Researcher: The target is a Lipo-like protein from Dyella, possibly just one domain of it, with this sequence: MVNSHRGSGIRVKIRFGLLMFGAVALAGCSWMPHFGKSKPPVQETLMKSLTGEVDFSAVSSLPPDAVLEVTLSDVSRQDAPARVIANDTISPVGASPASFVLTYEPKDLGDGVDFAVSARIHQGGKLLAISDTRVSVLGRSGNAGPVQVVLTPVQ

The starting design is a 65-residue minibinder: QSEFMKIFFEIKDDFEDILEKYGDDKEKLYKNQKKLRKKYKRNLKKDPRLKFIFERYKEFVQQLL

The two are predicted to dock like this:
Amino acid sequence: MVNSHRGSGIRVKIRFGLLMFGAVALAGCSWMPHFGKSKPPVQETLMKSLTGEVDFSAVSSLPPDAVLEVTLSDVSRQDAPARVIANDTISPVGASPASFVLTYEPKDLGDGVDFAVSARIHQGGKLLAISDTRVSVLGRSGNAGPVQVVLTPVQ
Amino acid sequence: QSEFMKIFFEIKDDFEDILEKYGDDKEKLYKNQKKLRKKYKRNLKKDPRLKFIFERYKEFVQQLL
């Protein structure tokens, strides 16, 4: 049942966790000047976030049951559907602009090189507004936010 | 929305802090994670998006326990 995935999930580059020593030199020996390196954990194992705002000021009055969905996707492969990495579902939508947070672990990016944020407002299955263009983030763009996404009405 | 972002950053900072301080001490990490749930209890009840985010951080910490 328990798998040993410790092999690749945790790469701690410490010089050596177990005890190492200089030789005891002389009678009144002071032992090792330091036998381990104490360093904080590498930040890259933490959960990451990508934040921003959705500007939907161009969208006139929304029904009270409208839902704003913001999506982080891997768009590296043009011959395949985008892979969803994270989303933020906002209901009720409230006033423009709406703040969003997309949380992910670094491993969820996989081998992707191009990522994008997009957003839409829908009511049930009906699309009410959509982002005109997706915003490139992370990957080759290096864009770590904050991100602004602008919506236009569908019509 | 500014209240949502304020609470989000507080949650994020608190989780990063307990990971930095107690990452090598599973008992203290577990104990302090539970203190964070009590600290944010009302926010999580009021805001399902904050609850979702908090559970994501909690799940990440539990991978280390």

How does it sit?

Modeller: Every structure and binding effect here is computed rather than measured. From the binder's first helix, Phe4, Met5 and Phe8 gather on the target's strand residue Val101. From its third helix, Arg49 pairs with target Asp88, Ile53 rests on Val101 and Thr103, and Arg56, Tyr57, Phe60 and Gln63 meet the target's Thr45, Leu46, Met47 and Glu105.

Researcher: The first design is Phe4Tyr + Met5Phe + Arg56Ile. Phe4 touches target Val101, Met5 lies against Thr51, Ser99 and Val101, and Arg56 rests on Met47.

Modeller: Predicted affinity decreases sharply, and no reliable pose emerges. Larger rings may crowd Val101, but these substitutions cannot be judged separately.

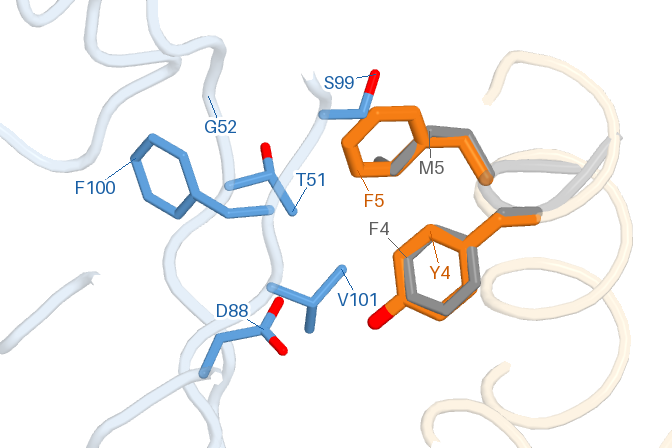
Met5Phe and Phe4Tyr overlaid on the earlier pose near target Thr51, Ser99 and Val101, with old side chains gray, new ones orange and target residues blue. Dashes in these pictures mark polar contacts in a single prediction; the discussion ignores those that don't recur across predictions.

Researcher: What about Leu19Ile? Leu19, in the first helix, only grazes target Leu46.

Modeller: It is predicted to be neutral, so the starting design remains the current lead. The pose shifts and Ile19 finds no lasting partner. A similar side chain at the fringe probably changes little.

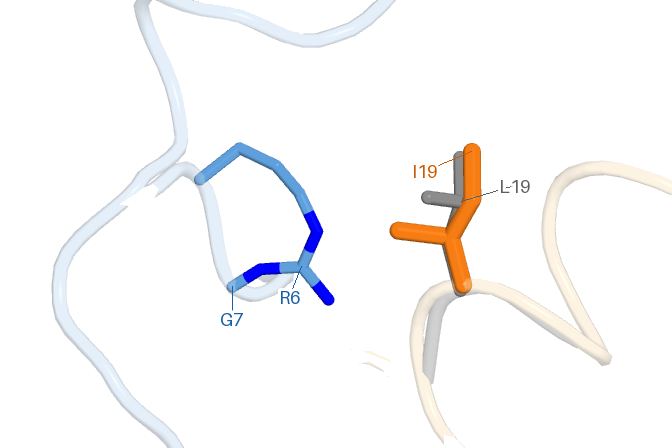
Leu19Ile near target Arg6 and Gly7, with the old binder overlaid on the new pose.

Researcher: And Phe4Ser, replacing a ring that lies on target Val101?

Modeller: The design is much less likely to bind, by the model, and has no dependable placement. Serine is probably too small and polar to cover the valine.

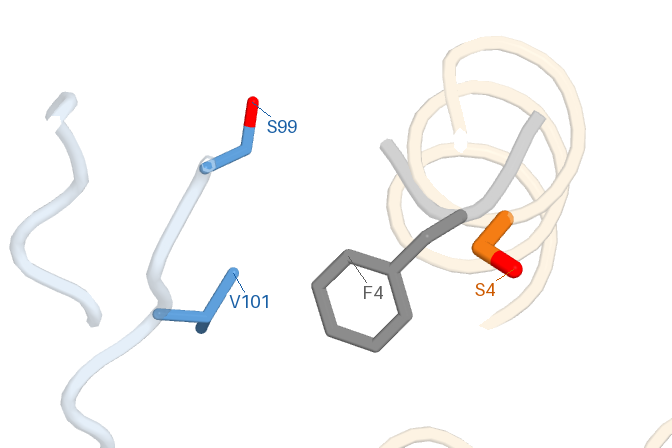
Phe4Ser overlaid on the earlier pose beside target Ser99 and Val101.

Researcher: Phe4Gln puts a longer side chain at that same Val101 contact.

Modeller: That is predicted to be strongly deleterious, again without a trustworthy pose. Extra length does not help, which suggests the site needs a nonpolar surface.

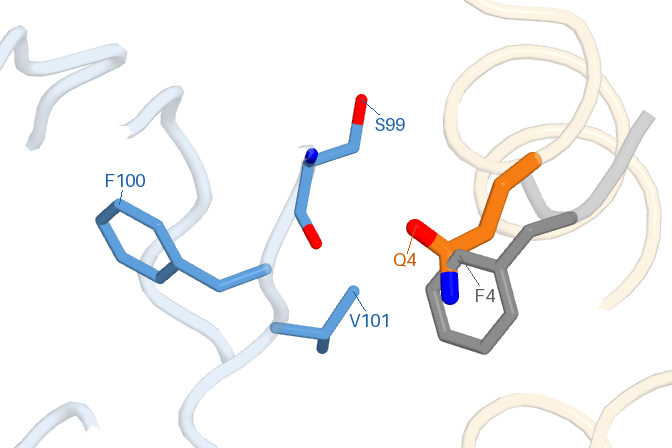
Phe4Gln with target Ser99, Phe100 and Val101.

Researcher: Next is Phe60Asp, in the third helix. Phe60 leans on target Thr45, Leu46 and Glu105.

Modeller: Predicted affinity increases, and this becomes the current lead. In a shifted pose, Asp60 nestles against Leu46 and Met47 and hydrogen-bonds to the Met47 backbone. Binder Phe8 gains target Thr51, and Gln63 bonds to the Thr45 backbone, though Glu59 comes near the like-charged Glu105. A short polar group seems to suit this loop, whose backbone offers a hydrogen bond that phenylalanine cannot make.

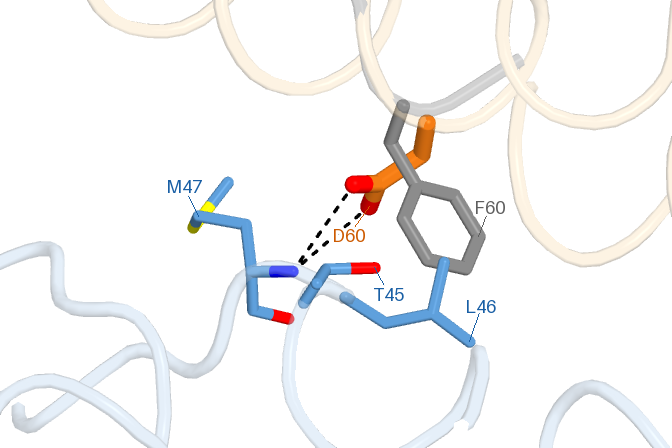
Phe60Asp by target Thr45, Leu46 and Met47, with the old binder overlaid on the new pose.

Researcher: On that lead, what does Tyr57Trp do? Tyr57 sits against target Met47.

Modeller: Predicted affinity decreases steeply. Trp57 still touches Met47, but the binder moves. Its Leu19 and Ile53 gain contacts, while Gln63 loses its bond to the target's Thr45 backbone. The larger ring may disturb the fit along the loop.

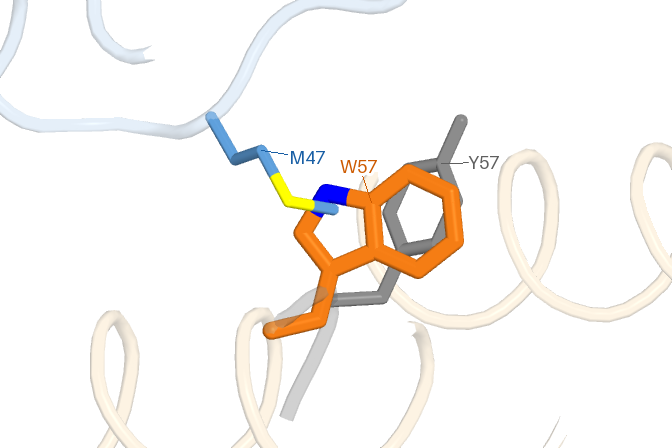
Tyr57Trp beside target Met47.

Researcher: Consider Gln1Leu + Leu19Ile + Asp60Asn. In the current lead, Gln1 touches target Ala98 and Ser99 and bonds to the Ser99 backbone, Leu19 brushes Ile10 and Ile14, and Asp60 holds Leu46 and Met47.

Modeller: The combination is predicted to be beneficial and becomes the current lead. Neither Leu1 nor Ile19 has a stable contact, while Asn60 keeps those of aspartate, including the backbone bond. The pose adjusts, Tyr57 gains a hydrogen bond to target Ser49, and Gln63 loses its bond to the Thr45 backbone. Removing a negative charge near target Glu105 might help, but no substitution can take sole credit.

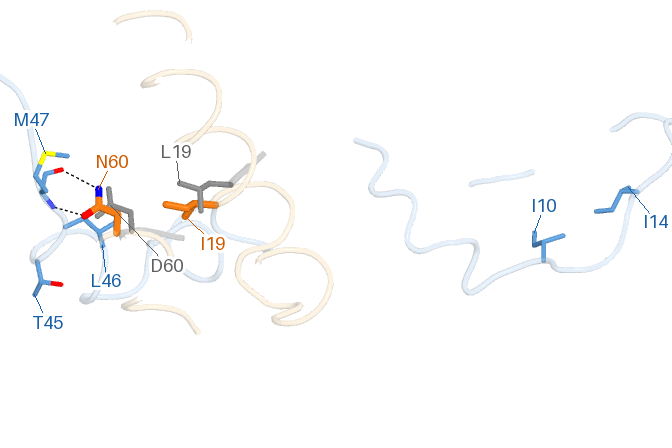
Asp60Asn and Leu19Ile with target Ile10, Ile14, Thr45, Leu46 and Met47.

Researcher: Now Tyr57Arg + Asn60Ala + Leu64Arg. Tyr57 engages target Met47 and Ser49, Asn60 touches Leu46 and bonds to the Met47 backbone, and Leu64 covers Val42.

Modeller: By the model, this design is far less likely to bind, and its placement is unresolved. Alanine's side chain cannot hydrogen-bond, and the arginines bring charge to nonpolar contacts. Any of these could contribute.

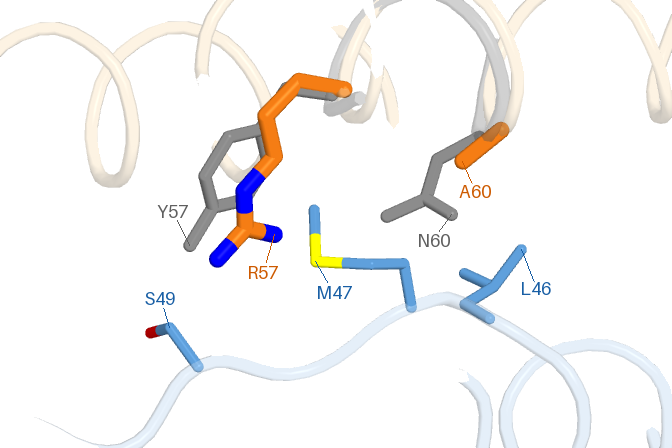
Tyr57Arg and Asn60Ala overlaid on the earlier pose near target Leu46, Met47 and Ser49.

Researcher: How about Lys12Ser + Asn60Phe + Gln63Glu? Lys12 skims target Ser49, Asn60 sits on Leu46 and Met47, and Gln63 hydrogen-bonds to Thr45.

Modeller: Predicted affinity decreases greatly, with no convincing pose. Phenylalanine gives up the backbone bond, and glutamate adds negative charge near target Glu105, though their shares are unclear.

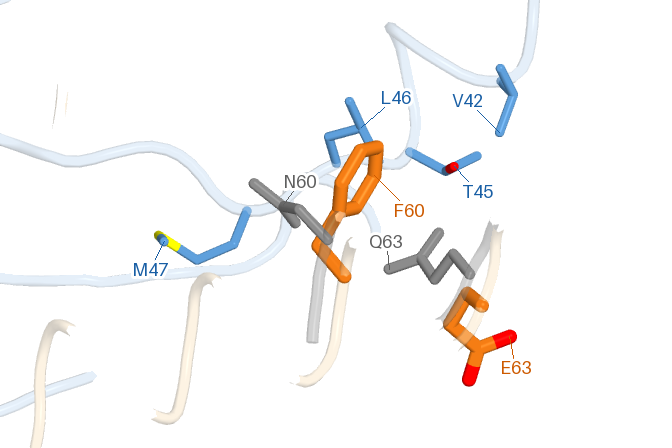
Asn60Phe and Gln63Glu overlaid on the earlier pose by target Val42, Thr45, Leu46 and Met47.

Researcher: Then take Asn60Phe alone, at the same Leu46 and Met47 contact.

Modeller: Even alone, it is predicted to be highly deleterious. Phe60 spreads over target Thr45, Leu46, Met47 and Glu105, but the Met47 backbone bond disappears. As the binder shifts, Arg56 gains a bond to the Thr103 backbone but loses its salt bridge with Glu105, and Tyr57 loses its bond to Ser49. Broader packing apparently cannot replace these polar links.

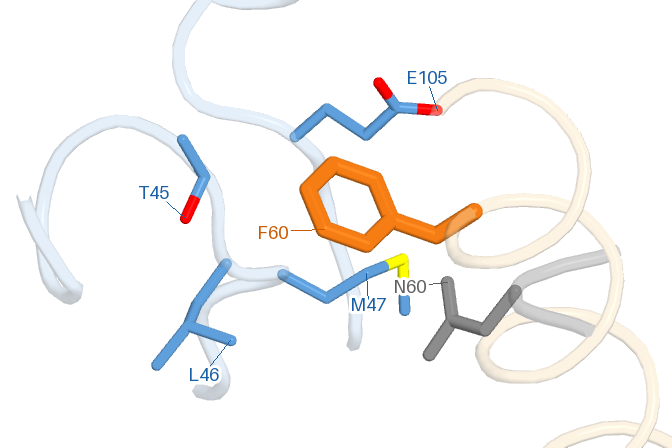
Asn60Phe among target Thr45, Leu46, Met47 and Glu105.

Researcher: What of Arg49Lys? Binder Arg49 forms a salt bridge with target Asp88, lies on Ile90 and bonds to the Ser99 backbone.

Modeller: Predicted affinity decreases. Lys49 keeps the salt bridge and bonds to the Thr89 backbone, but loses Ile90 and Ser99. Arginine's broad, flat guanidinium group can probably span these partners in a way that lysine's single amine cannot.

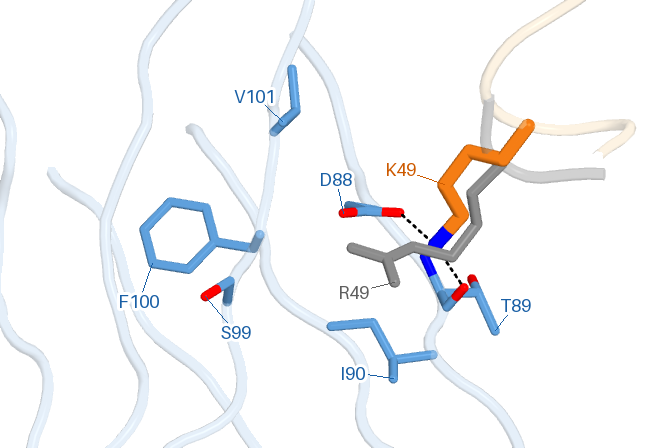
Arg49Lys with target Asp88, Thr89, Ile90 and Ser99.

Researcher: Another design is Arg49Leu + Arg56Gln + Asn60Ile. Arg49 holds target Asp88, Ile90 and Ser99, and Asn60 holds Leu46 and Met47. Arg56 rests on Met47, hydrogen-bonds to Thr103 and pairs with Glu105.

Modeller: The model makes it much less likely to bind and gives no reliable arrangement. The new side chains can supply neither the salt bridges nor the Met47 backbone bond, a plausible combined cause.

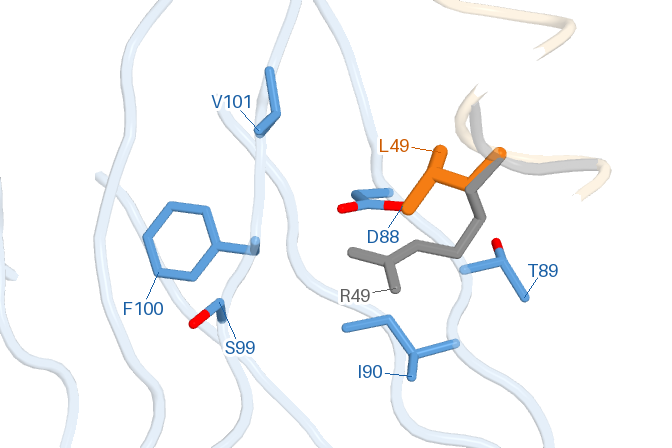
Arg49Leu overlaid on the earlier pose near target Asp88, Ile90 and Ser99.

Researcher: And Arg49Met by itself, where arginine meets target Asp88, Ile90 and Ser99?

Modeller: Predicted affinity decreases heavily, and no pose is dependable. Methionine is long but uncharged. Since lysine costs less, the positive charge facing Asp88 appears important.

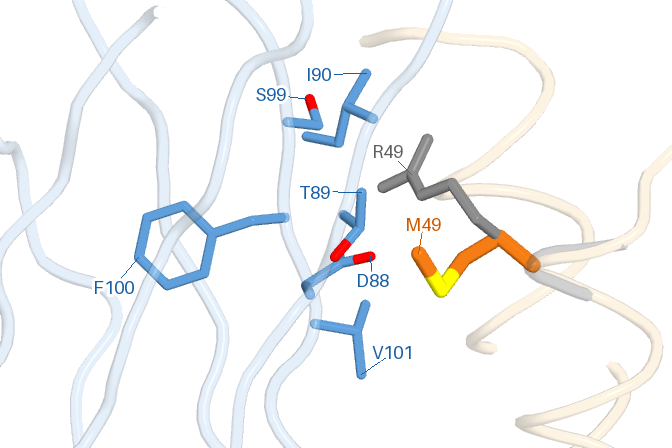
Arg49Met overlaid on the earlier pose near target Asp88, Ile90 and Ser99.

Researcher: Next comes Phe8Ser + Arg56Asn + Asn60Arg. Phe8 covers target Ser49, Thr51 and Val101, Arg56 reaches Met47, Thr103 and Glu105, and Asn60 meets Leu46 and Met47.

Modeller: This is predicted to be deleterious, and the binder docks differently. Ser8 touches target Pro146, Asn56 bonds to the backbones of Ser49 and Ala144, and Arg60 to that of Gly142. These contacts apparently fail to make up for the original ones.

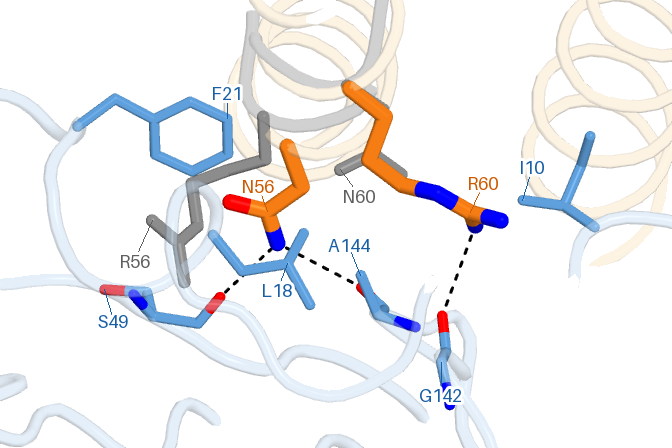
Arg56Asn and Asn60Arg near target Ser49, Gly142 and Ala144, with the old binder overlaid on the new pose.

Researcher: What does Arg56Gln do alone, given arginine's contacts with target Met47, Thr103 and Glu105?

Modeller: The design is less likely to bind, by the model. Gln56 only brushes Met47 and Thr103, the salt bridge is gone, and Gln63 loses its bond to target Thr45. Glutamine seems to lack the necessary reach and charge.

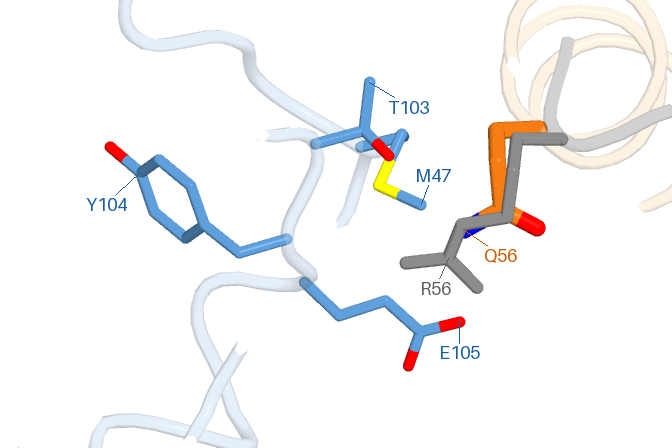
Arg56Gln beside target Met47, Thr103 and Glu105.

Researcher: And Asn60Trp, where asparagine touches target Leu46 and bonds to the Met47 backbone?

Modeller: Predicted affinity decreases markedly. Trp60 covers Thr45, Leu46 and Met47 and bonds to the Thr45 backbone instead. The pose shifts, and although Arg56 finds target Asp108, it loses its bonds to Thr103 and Glu105, while Phe8 leaves Thr51. As with phenylalanine, bulk here seems to displace useful contacts elsewhere.

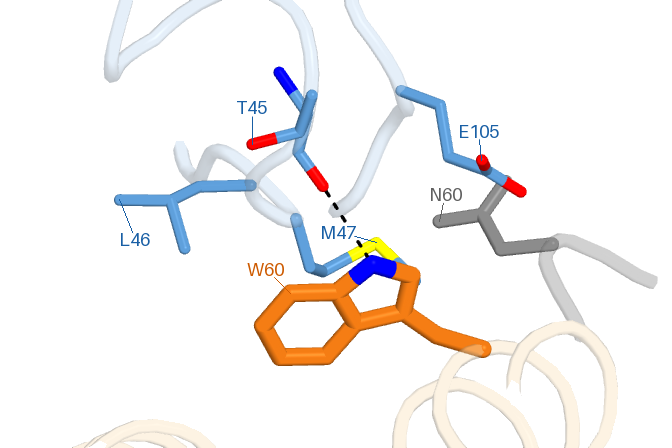
Asn60Trp among target Thr45, Leu46, Met47 and Glu105.

Researcher: Consider Ile19Leu + Arg56Gln + Gln63Glu. Ile19 has no regular partner, Arg56 engages target Met47, Thr103 and Glu105, and Gln63 bonds to Thr45.

Modeller: Together they are predicted to be strongly deleterious. In a shifted pose, Leu19 touches target Leu46, Gln56 keeps only the Thr103 bond, and Tyr57 loses its bond to Ser49. Glu63 sits near Glu105, so repulsion may compound the missing salt bridge, though that substitution is not isolated.

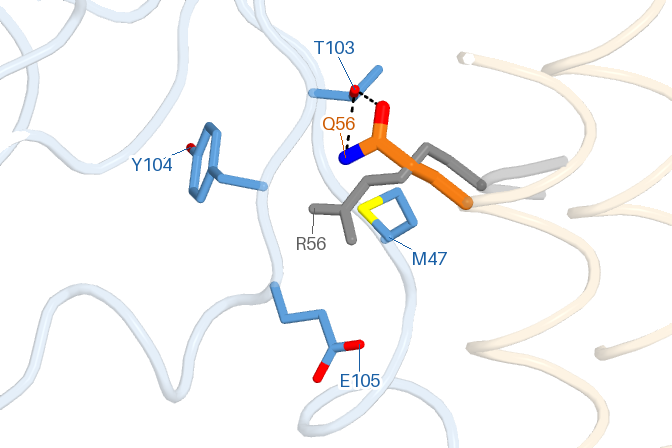
Arg56Gln with target Met47, Thr103, Tyr104 and Glu105.

Researcher: What about Ser2Glu + Phe4Leu + Leu64Phe? Ser2 lightly touches target Ser99, Phe4 lies on Val101, and Leu64 on Val42.

Modeller: Predicted affinity decreases substantially, with no credible pose. Leucine may not replace the ring at position 4, but the other substitutions could equally be responsible.

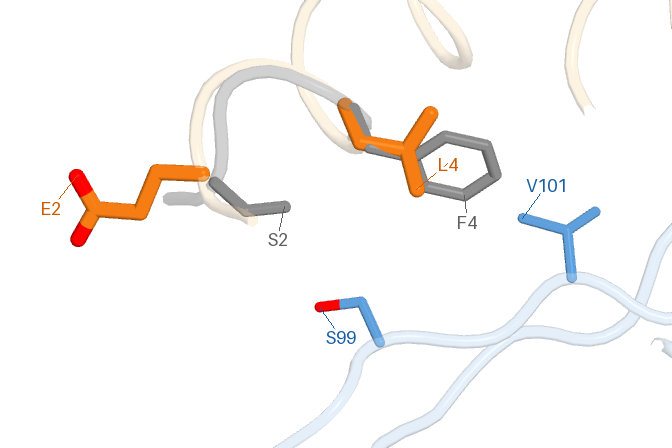
Phe4Leu and Ser2Glu overlaid on the earlier pose by target Ser99 and Val101.

Researcher: Which design is best overall?

Modeller: The one carrying Gln1Leu + Leu19Ile + Phe60Asn relative to the start, with position 60 changed by way of aspartate. Its modelled interface is confident, and its predicted affinity is far higher than the starting design's.

Its sequence is: LSEFMKIFFEIKDDFEDIIEKYGDDKEKLYKNQKKLRKKYKRNLKKDPRLKFIFERYKENVQQLL

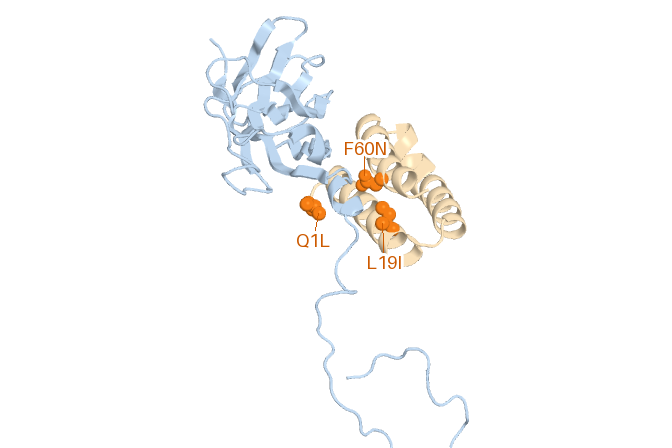
The final complex, with the target pale blue, the binder pale orange and side chains that differ from the start as orange spheres.

Researcher: So what does this target want from a binder?

Modeller: The predictions favor nonpolar cover over target Val101, supplied by binder Phe4, Met5, Phe8 and Ile53, with Phe4 the best supported. They favor arginine at binder positions 49 and 56, facing target Asp88 and Glu105, and a short polar residue at 60, asparagine or aspartate, that bonds to the Met47 backbone. Tyr57 suits Met47 and Ser49. Gln63 and Leu64 meet Thr45 and Val42, though neither is changed alone.

The predictions argue against polar replacements at binder position 4, loss of positive charge at 49 or 56, tryptophan at 57, aromatic bulk at 60 and, more tentatively, glutamate at 63.